Designing a minibinder for RsmD

The target is 16S rRNA (guanine(966)-N(2))-methyltransferase RsmD from Eubacteriales.

Target sequence: MRVITGTAKGTKLIAVKGMHTRPTTDKVKEAIFSILSTRVLVDKVLDLFAGTGALGIEALSRGALSCVFVDNDRNSISVIKTNLEKTKLLNKGTVVQKDVFAYLDACKDKYDLVFMDPPYDKNFIQKSLSMLDINDIINEKGVIVCESSADDIIEDRYHHFQIYREYLYGGTKITVFYAKG

Starting binder sequence: SFEEDKEKIENNEELYRRLEEIFEEFDPKDPDESNDQIFDLLGENGIEVDYLLLFWLMDKFYLQ

A model of the two together, with the target as the first chain:
């Protein structure tokens, strides 16, 4: 997988050993990042269940000022750090090895763009979205991009954000939320 | 607002046609030139672009 555009365009990212990459994830990344532009000012990005960090790194490459990468898996943390070094974006990334729910529970910051690809378990998706809502973690005009199984039912029941649209790519669903004004 | 921006685009035939032309050449693997054209065109029409509007433009003009 390579960074599509921006300051790190063309840099090859390493993968986490033992993690199966999904072909629809590459299509999803391309669709999401085709709309990221160096002309839309995005200050703070949060990459939850970050894996390789590819989504957060692409956002940084396209001009985001900072990104926090949160993952509980030790191998993912090592891969994220290596990929940040390879892309020369280490100074813009904060890599946090922590349970995502523990991170969100203590979070005092707000973000303009949140990526999340939780394990395929409806409780993780609903819990993550609930915590983002309760703790008011999304800035005005902020966007959440949630990757899930195509079979997941994602309810539009939150106070600070609402579903814009769901996109289906094979067995993968991308749900985009935006901040309520 | 997002809803106002959508209405401006849908009700302006020349703007709509110009966006159709830009998206005919759109390459999601090399989007920068198309994105610059979109920003310039919408800026000329008093529309400030954010991620939500970009998602809508992709839906409307590319991801049929």
């Amino acid at each position: 997988m390579r960074v599509i555009t921006g300051t790190a365009k063309g840099t090859k990212l390493i993968a986490v050993k033992g993690m199966h990459t999904r072909p629809t994830t590459d299509k999803v990344k391309e669709a999401i990042f085709s709309i990221l532009s160096t002309r839309v000012l995005v200050d703070k990005v949060l990459d939850l269940f970050a894996g390789t960090g590819a989504l957060g790194i692409e956002a940084l490459s396209r001009g985001a000022l900072s990104c926090v990468f949160v993952d509980n898996d030790r191998n993912s943390i090592s891969v994220i750090k290596t990929n940040l070094e390879k892309t020369k974006l280490l100074n813009k990334g904060t890599v946090v090895q922590k349970d995502v729910f523990a991170y969100l529970d203590a979070c005092k910051d707000k973000y303009d763009l949140v990526f999340m690809d939780p394990p395929y378990d409806k409780n993780f998706i609903q819990k993550s979205l609930s915590m983002l809502d309760i703790n008011d973690i999304i800035n005005e005009k902020g966007v959440i991009v949630c990757e899930s199984s195509a079979d997941d039912i994602i309810e539009d029941r939150y106070h600070h954000f609402q579903i814009y649209r769901e996109y289906l790519y094979g067995g993968t669903k991308i749900t985009v939320f935006y901040a309520k004004g | 607002s997002f809803e106002e921006d959508k209405e401006k685009i849908e009700n302006n035939e020349e703007l709509y046609r110009r966006l159709e032309e830009i998206f005919e050449e759109f390459d999601p693997k090399d989007p920068d030139e198309s994105n610059d054209q979109i920003f310039d065109l919408l800026g000329e029409n008093g529309i400030e672009v954010d991620y939500l509007l970009l998602f809508w433009l992709m839906d409307k003009f590319y991801l049929q």

All structures and binding outcomes here are computed predictions, not measurements.

Step 1. Binder N35, in helix 3, hydrogen-bonds to the backbone of target S34 and touches S37, while binder L52, in helix 4, lies against target Y164 and Y178. What does N35F+L52I do?

Result: The pair ranks higher and becomes the template, the best design so far and the base for further swaps. F35 packs against target S34, I35 and T38, and I52 keeps both tyrosines. Extra nonpolar contact may outweigh the lost hydrogen bond, but neither swap can be credited alone.

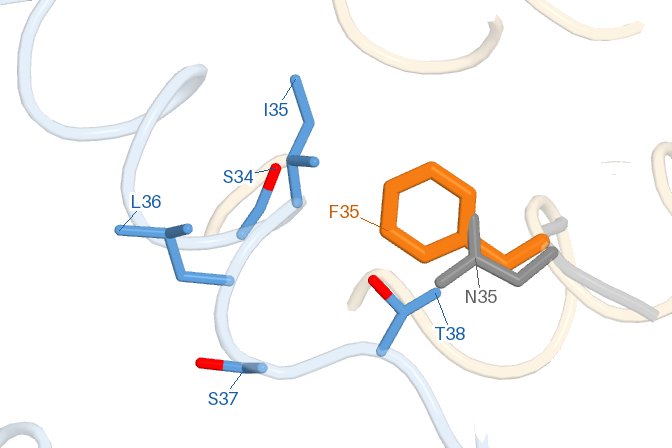
N35F beside target S34 to T38, with the old side chain gray, the new one orange and target residues blue. Each close-up shows one of several predicted models, with close polar atoms joined by dashes; the description keeps to bonds found in a majority of the models.

Step 2. Binder F35 now covers target S34, I35 and T38. How does F35P fare?

Result: It ranks far lower, with no reliable bound arrangement. Proline removes the aromatic surface and probably strains helix 3.

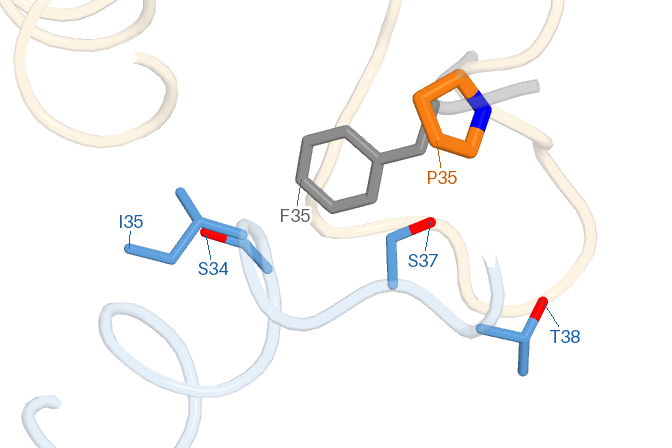
F35P with target S34, I35, S37 and T38.

Step 3. In helix 4, binder D59 hydrogen-bonds to target Y164 and Y167 and forms a salt bridge with R165. What follows from D59E?

Result: The swap is predicted to be harmful. E59 keeps these partners, although binder F2 loses target Y178 and binder F39 loses target T38. The longer side chain may nudge the binder out of position.

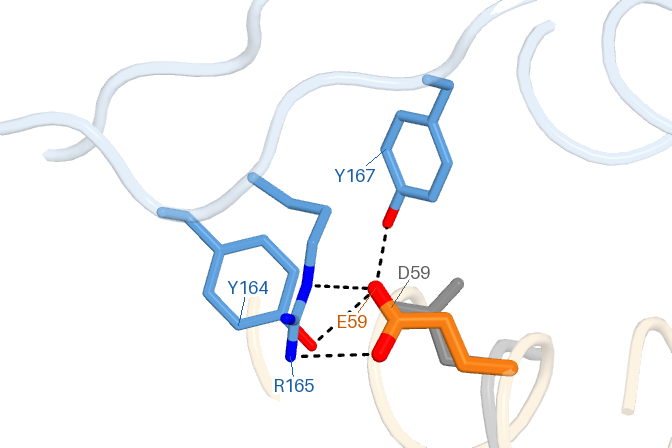
D59E with target Y164, R165 and Y167.

Step 4. Binder Y62, late in helix 4, rests on target K27 and A31. What happens with Y62L?

Result: The design ranks lower. L62 has only a backbone hydrogen bond to target K27, suggesting that leucine does not replace the ring's packing.

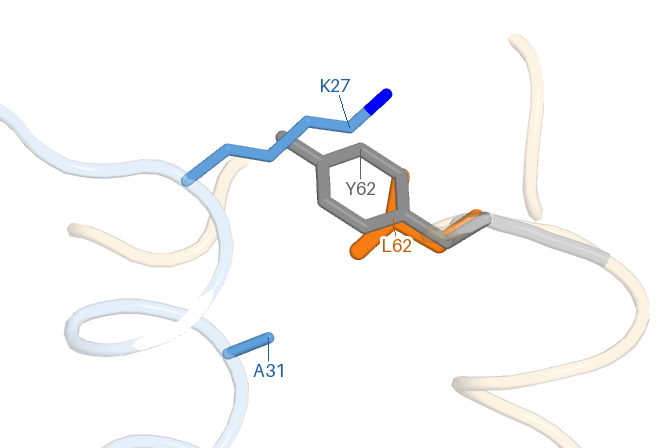
Y62L with target K27 and A31.

Step 5. Binder L54, in helix 4, touches target I35 and T38, and binder D59 engages target Y164, R165 and Y167. What is the effect of L54I+D59Q?

Result: The pair is predicted to destabilize the complex severely, and its placement is uncertain. Glutamine lacks the charge for a salt bridge, and isoleucine branches closer to the backbone. Either could be responsible.

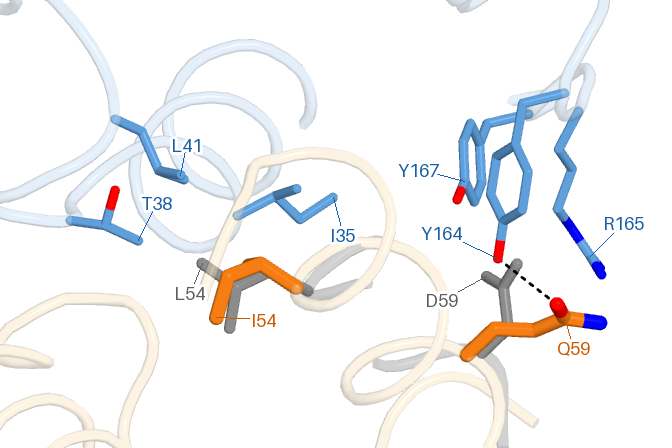
L54I+D59Q with target I35, T38, L41, Y164, R165 and Y167.

Step 6. Binder P28, in a loop, touches target E30, while binder F35 sits on target S34, I35 and T38. Where does P28V+F35M rank?

Result: Lower than the template. The new valine finds no lasting partner, and the methionine reaches only target T38. A looser loop or the missing ring could account for the drop.

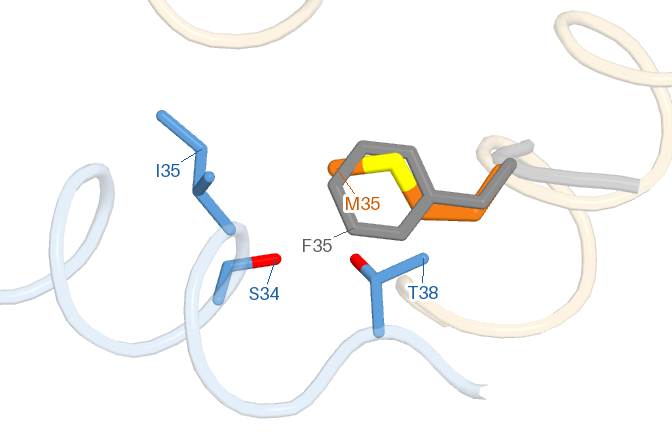
F35M with target S34, I35 and T38.

Step 7. From helix 4, binder F55 contacts target I32, I35, L36, Y164, Y167 and V176. What does F55R bring?

Result: It is predicted to be very harmful, and no dependable docking emerges. Burying a charge among these largely nonpolar side chains is probably costly.

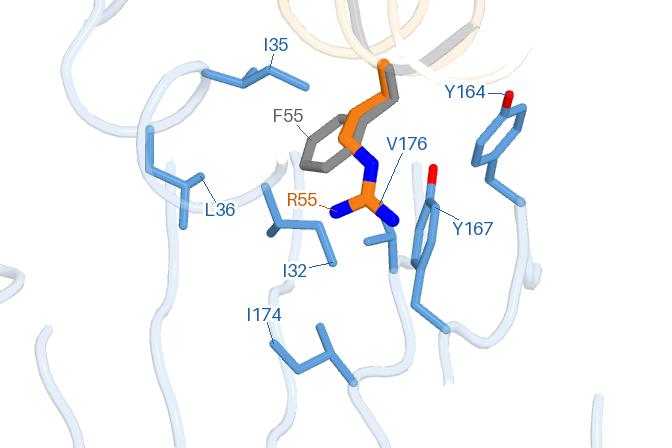
F55R, overlaid on the earlier design's pose, with target I32, I35, L36, Y164, Y167, I174 and V176.

Step 8. Binder D50, in the loop before helix 4, grazes target L41 and K141, and binder L54 meets target I35 and T38. How does D50L+L54F compare?

Result: It ranks much lower, with no trustworthy position on the target. Losing an acid near target K141 could matter, as could crowding by the new ring; the pair does not separate them.

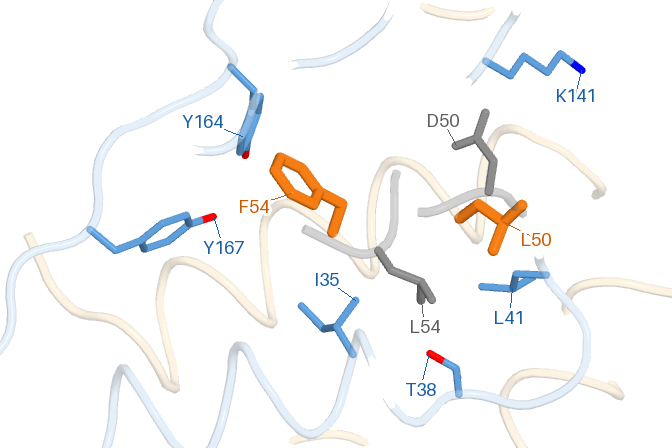
D50L+L54F, overlaid on the earlier design's pose, with target I35, T38, L41, K141, Y164 and Y167.

Step 9. Binder Y51, in helix 4, nestles among target I35, L36, L41, V42, L113 and V143 and hydrogen-bonds to the L36 backbone. What comes of Y51F?

Result: The swap is predicted to stabilize the complex and joins the template. F51 contacts target I32, I35, V42 and V143, while binder F55 gains target V28 and A31. This greasy pocket seems to prefer a ring without a hydroxyl, even at the price of a hydrogen bond.

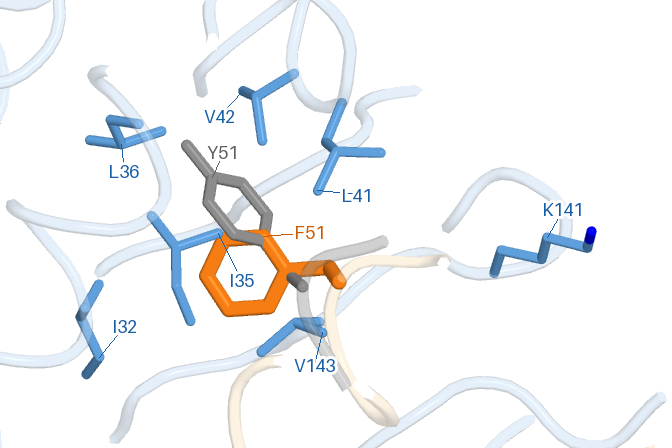
Y51F with target I32, I35, L36, L41, V42, K141 and V143.

Step 10. Binder M58, in helix 4, lies across target A31, S34 and I35. What does M58I change?

Result: It is predicted to be helpful and enters the template. I58 touches only target I35, while binder D32 gains a hydrogen bond to target S37 and binder K29 packs against target E30. A more compact side chain may let those neighbors settle closer.

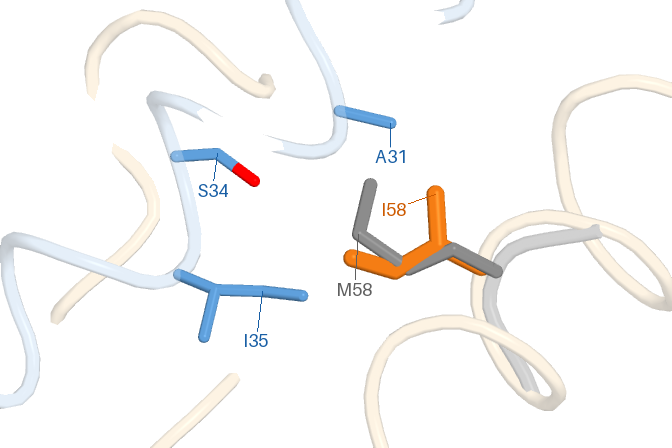
M58I with target A31, S34 and I35.

Step 11. Binder F51 occupies the pocket of target I32, I35, V42 and V143. How does F51T perform?

Result: The design ranks far lower. T51 retains only target V143, so this small, polar residue probably leaves the pocket underfilled.

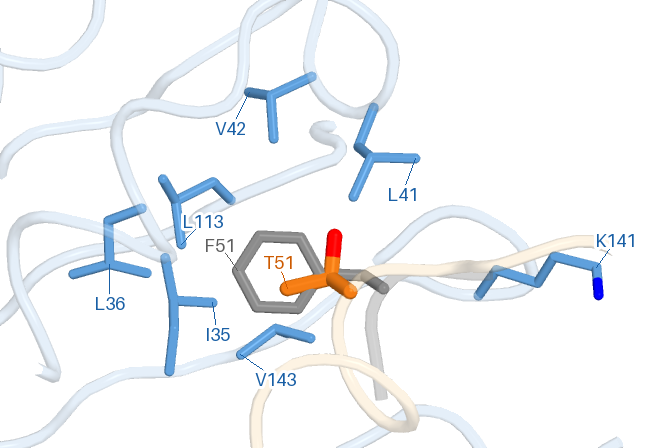
F51T with target I35, L36, L41, V42, L113, K141 and V143.

Step 12. Binder P31, in helix 3, leans on target S34. What about P31H?

Result: A large destabilization of the complex is predicted. Histidine still touches target S34, but nearby contacts shift: binder D32 trades target S37 for a salt bridge with R62, and binder K29 loses target I4. Proline's rigidity may help shape the start of this helix.

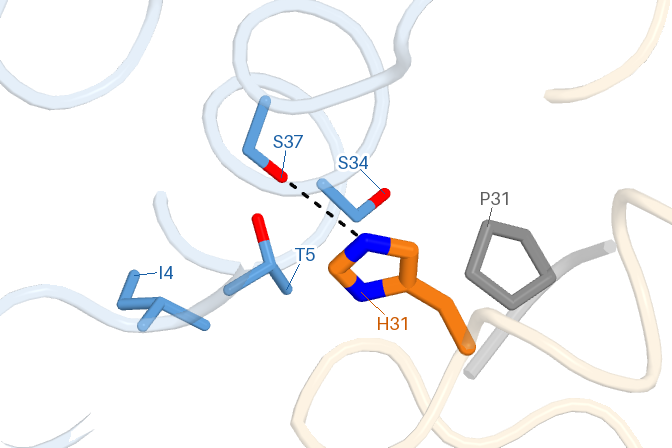
P31H with target I4, T5, S34 and S37.

Step 13. Near the end of helix 4, binder L63 touches target K27. What is the outcome of L63F?

Result: It is predicted to be strongly harmful. F63 keeps target K27 and adds A31, while binder K29 loses its packing against target I4 and E30. These contacts do not readily explain so large a drop.

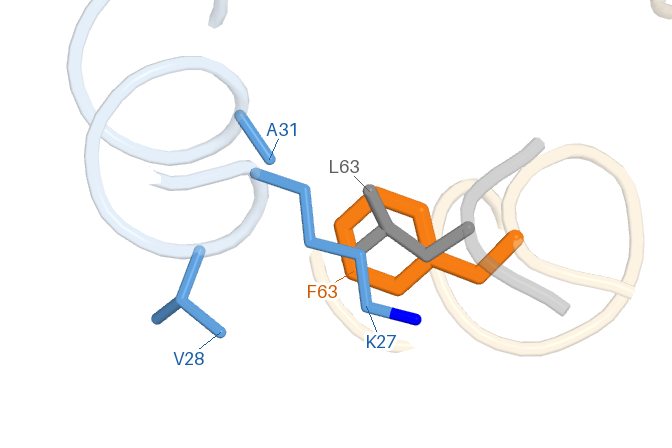
L63F with target K27, V28 and A31.

Step 14. Binder F51 contacts target I32, I35, V42 and V143, and binder D59 engages target Y164, R165 and Y167. What does F51N+D59E yield?

Result: The pair ranks much lower, and its binding geometry is unresolved. D59E alone was unfavorable in step 3, and asparagine, like threonine, probably suits the nonpolar pocket poorly, so both may contribute.

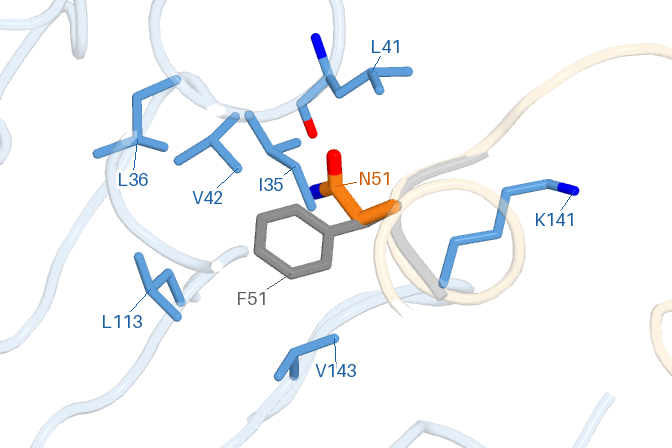
F51N, overlaid on the earlier design's pose, with target I35, L36, L41, V42, L113, K141 and V143.

Step 15. Binder F55 now spans target V28, A31, I32, I35, Y164, Y167 and V176. How does F55V turn out?

Result: It is predicted to destabilize the complex greatly. Valine reaches only target I35 and Y164. Together with F55R, this suggests that the site needs both bulk and nonpolar character.

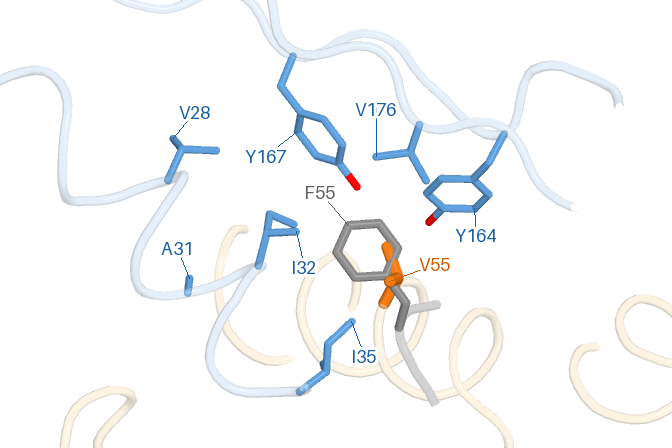
F55V with target V28, A31, I32, I35, Y164, Y167 and V176.

Step 16. Binder D59 still bonds with target Y164, R165 and Y167. What does D59E do in a template containing F51 and I58?

Result: It again ranks lower. E59 preserves those bonds, but binder D32 loses its hydrogen bond to target S37. Aspartate's shorter reach seems to fit better in both backgrounds.

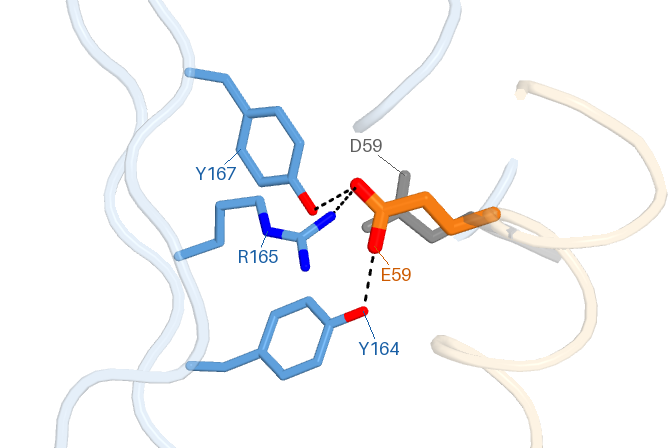
D59E with target Y164, R165 and Y167.

The best design overall carries N35F+L52I+Y51F+M58I. It ranks far higher than the start, and its interface is predicted with confidence.

Final binder sequence: SFEEDKEKIENNEELYRRLEEIFEEFDPKDPDESFDQIFDLLGENGIEVDFILLFWLIDKFYLQ

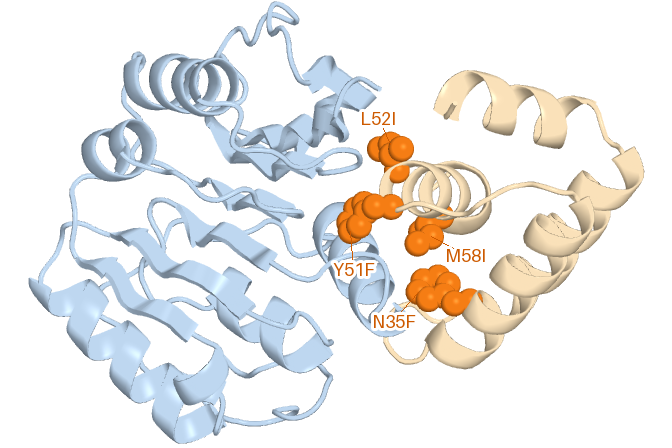
The final complex, with the target pale blue, the binder pale orange and side chains that differ from the start as orange spheres.

The predictions favor a nonpolar face on binder helix 4, anchored by two phenylalanines: F51 in the pocket of target I32, I35, V42 and V143, and F55 between target I35 and the Y164, Y167 and V176 patch. Beside them, they favor a compact isoleucine at binder 58 and a short acid at binder 59, which pairs with target R165 and both nearby tyrosines. Binder F35 over target S34, I35 and T38 and binder I52 against target Y164 and Y178 complete the favored set, though their benefit appears only jointly.

The predictions argue against small or polar residues at binder 51 and 55, proline at 35 and glutamate at 59. At the edges they prefer binder P31 to histidine, Y62 to leucine and L63 to phenylalanine. Binder P28, D50 and L54 are changed only in pairs that rank lower, so their individual requirements remain open.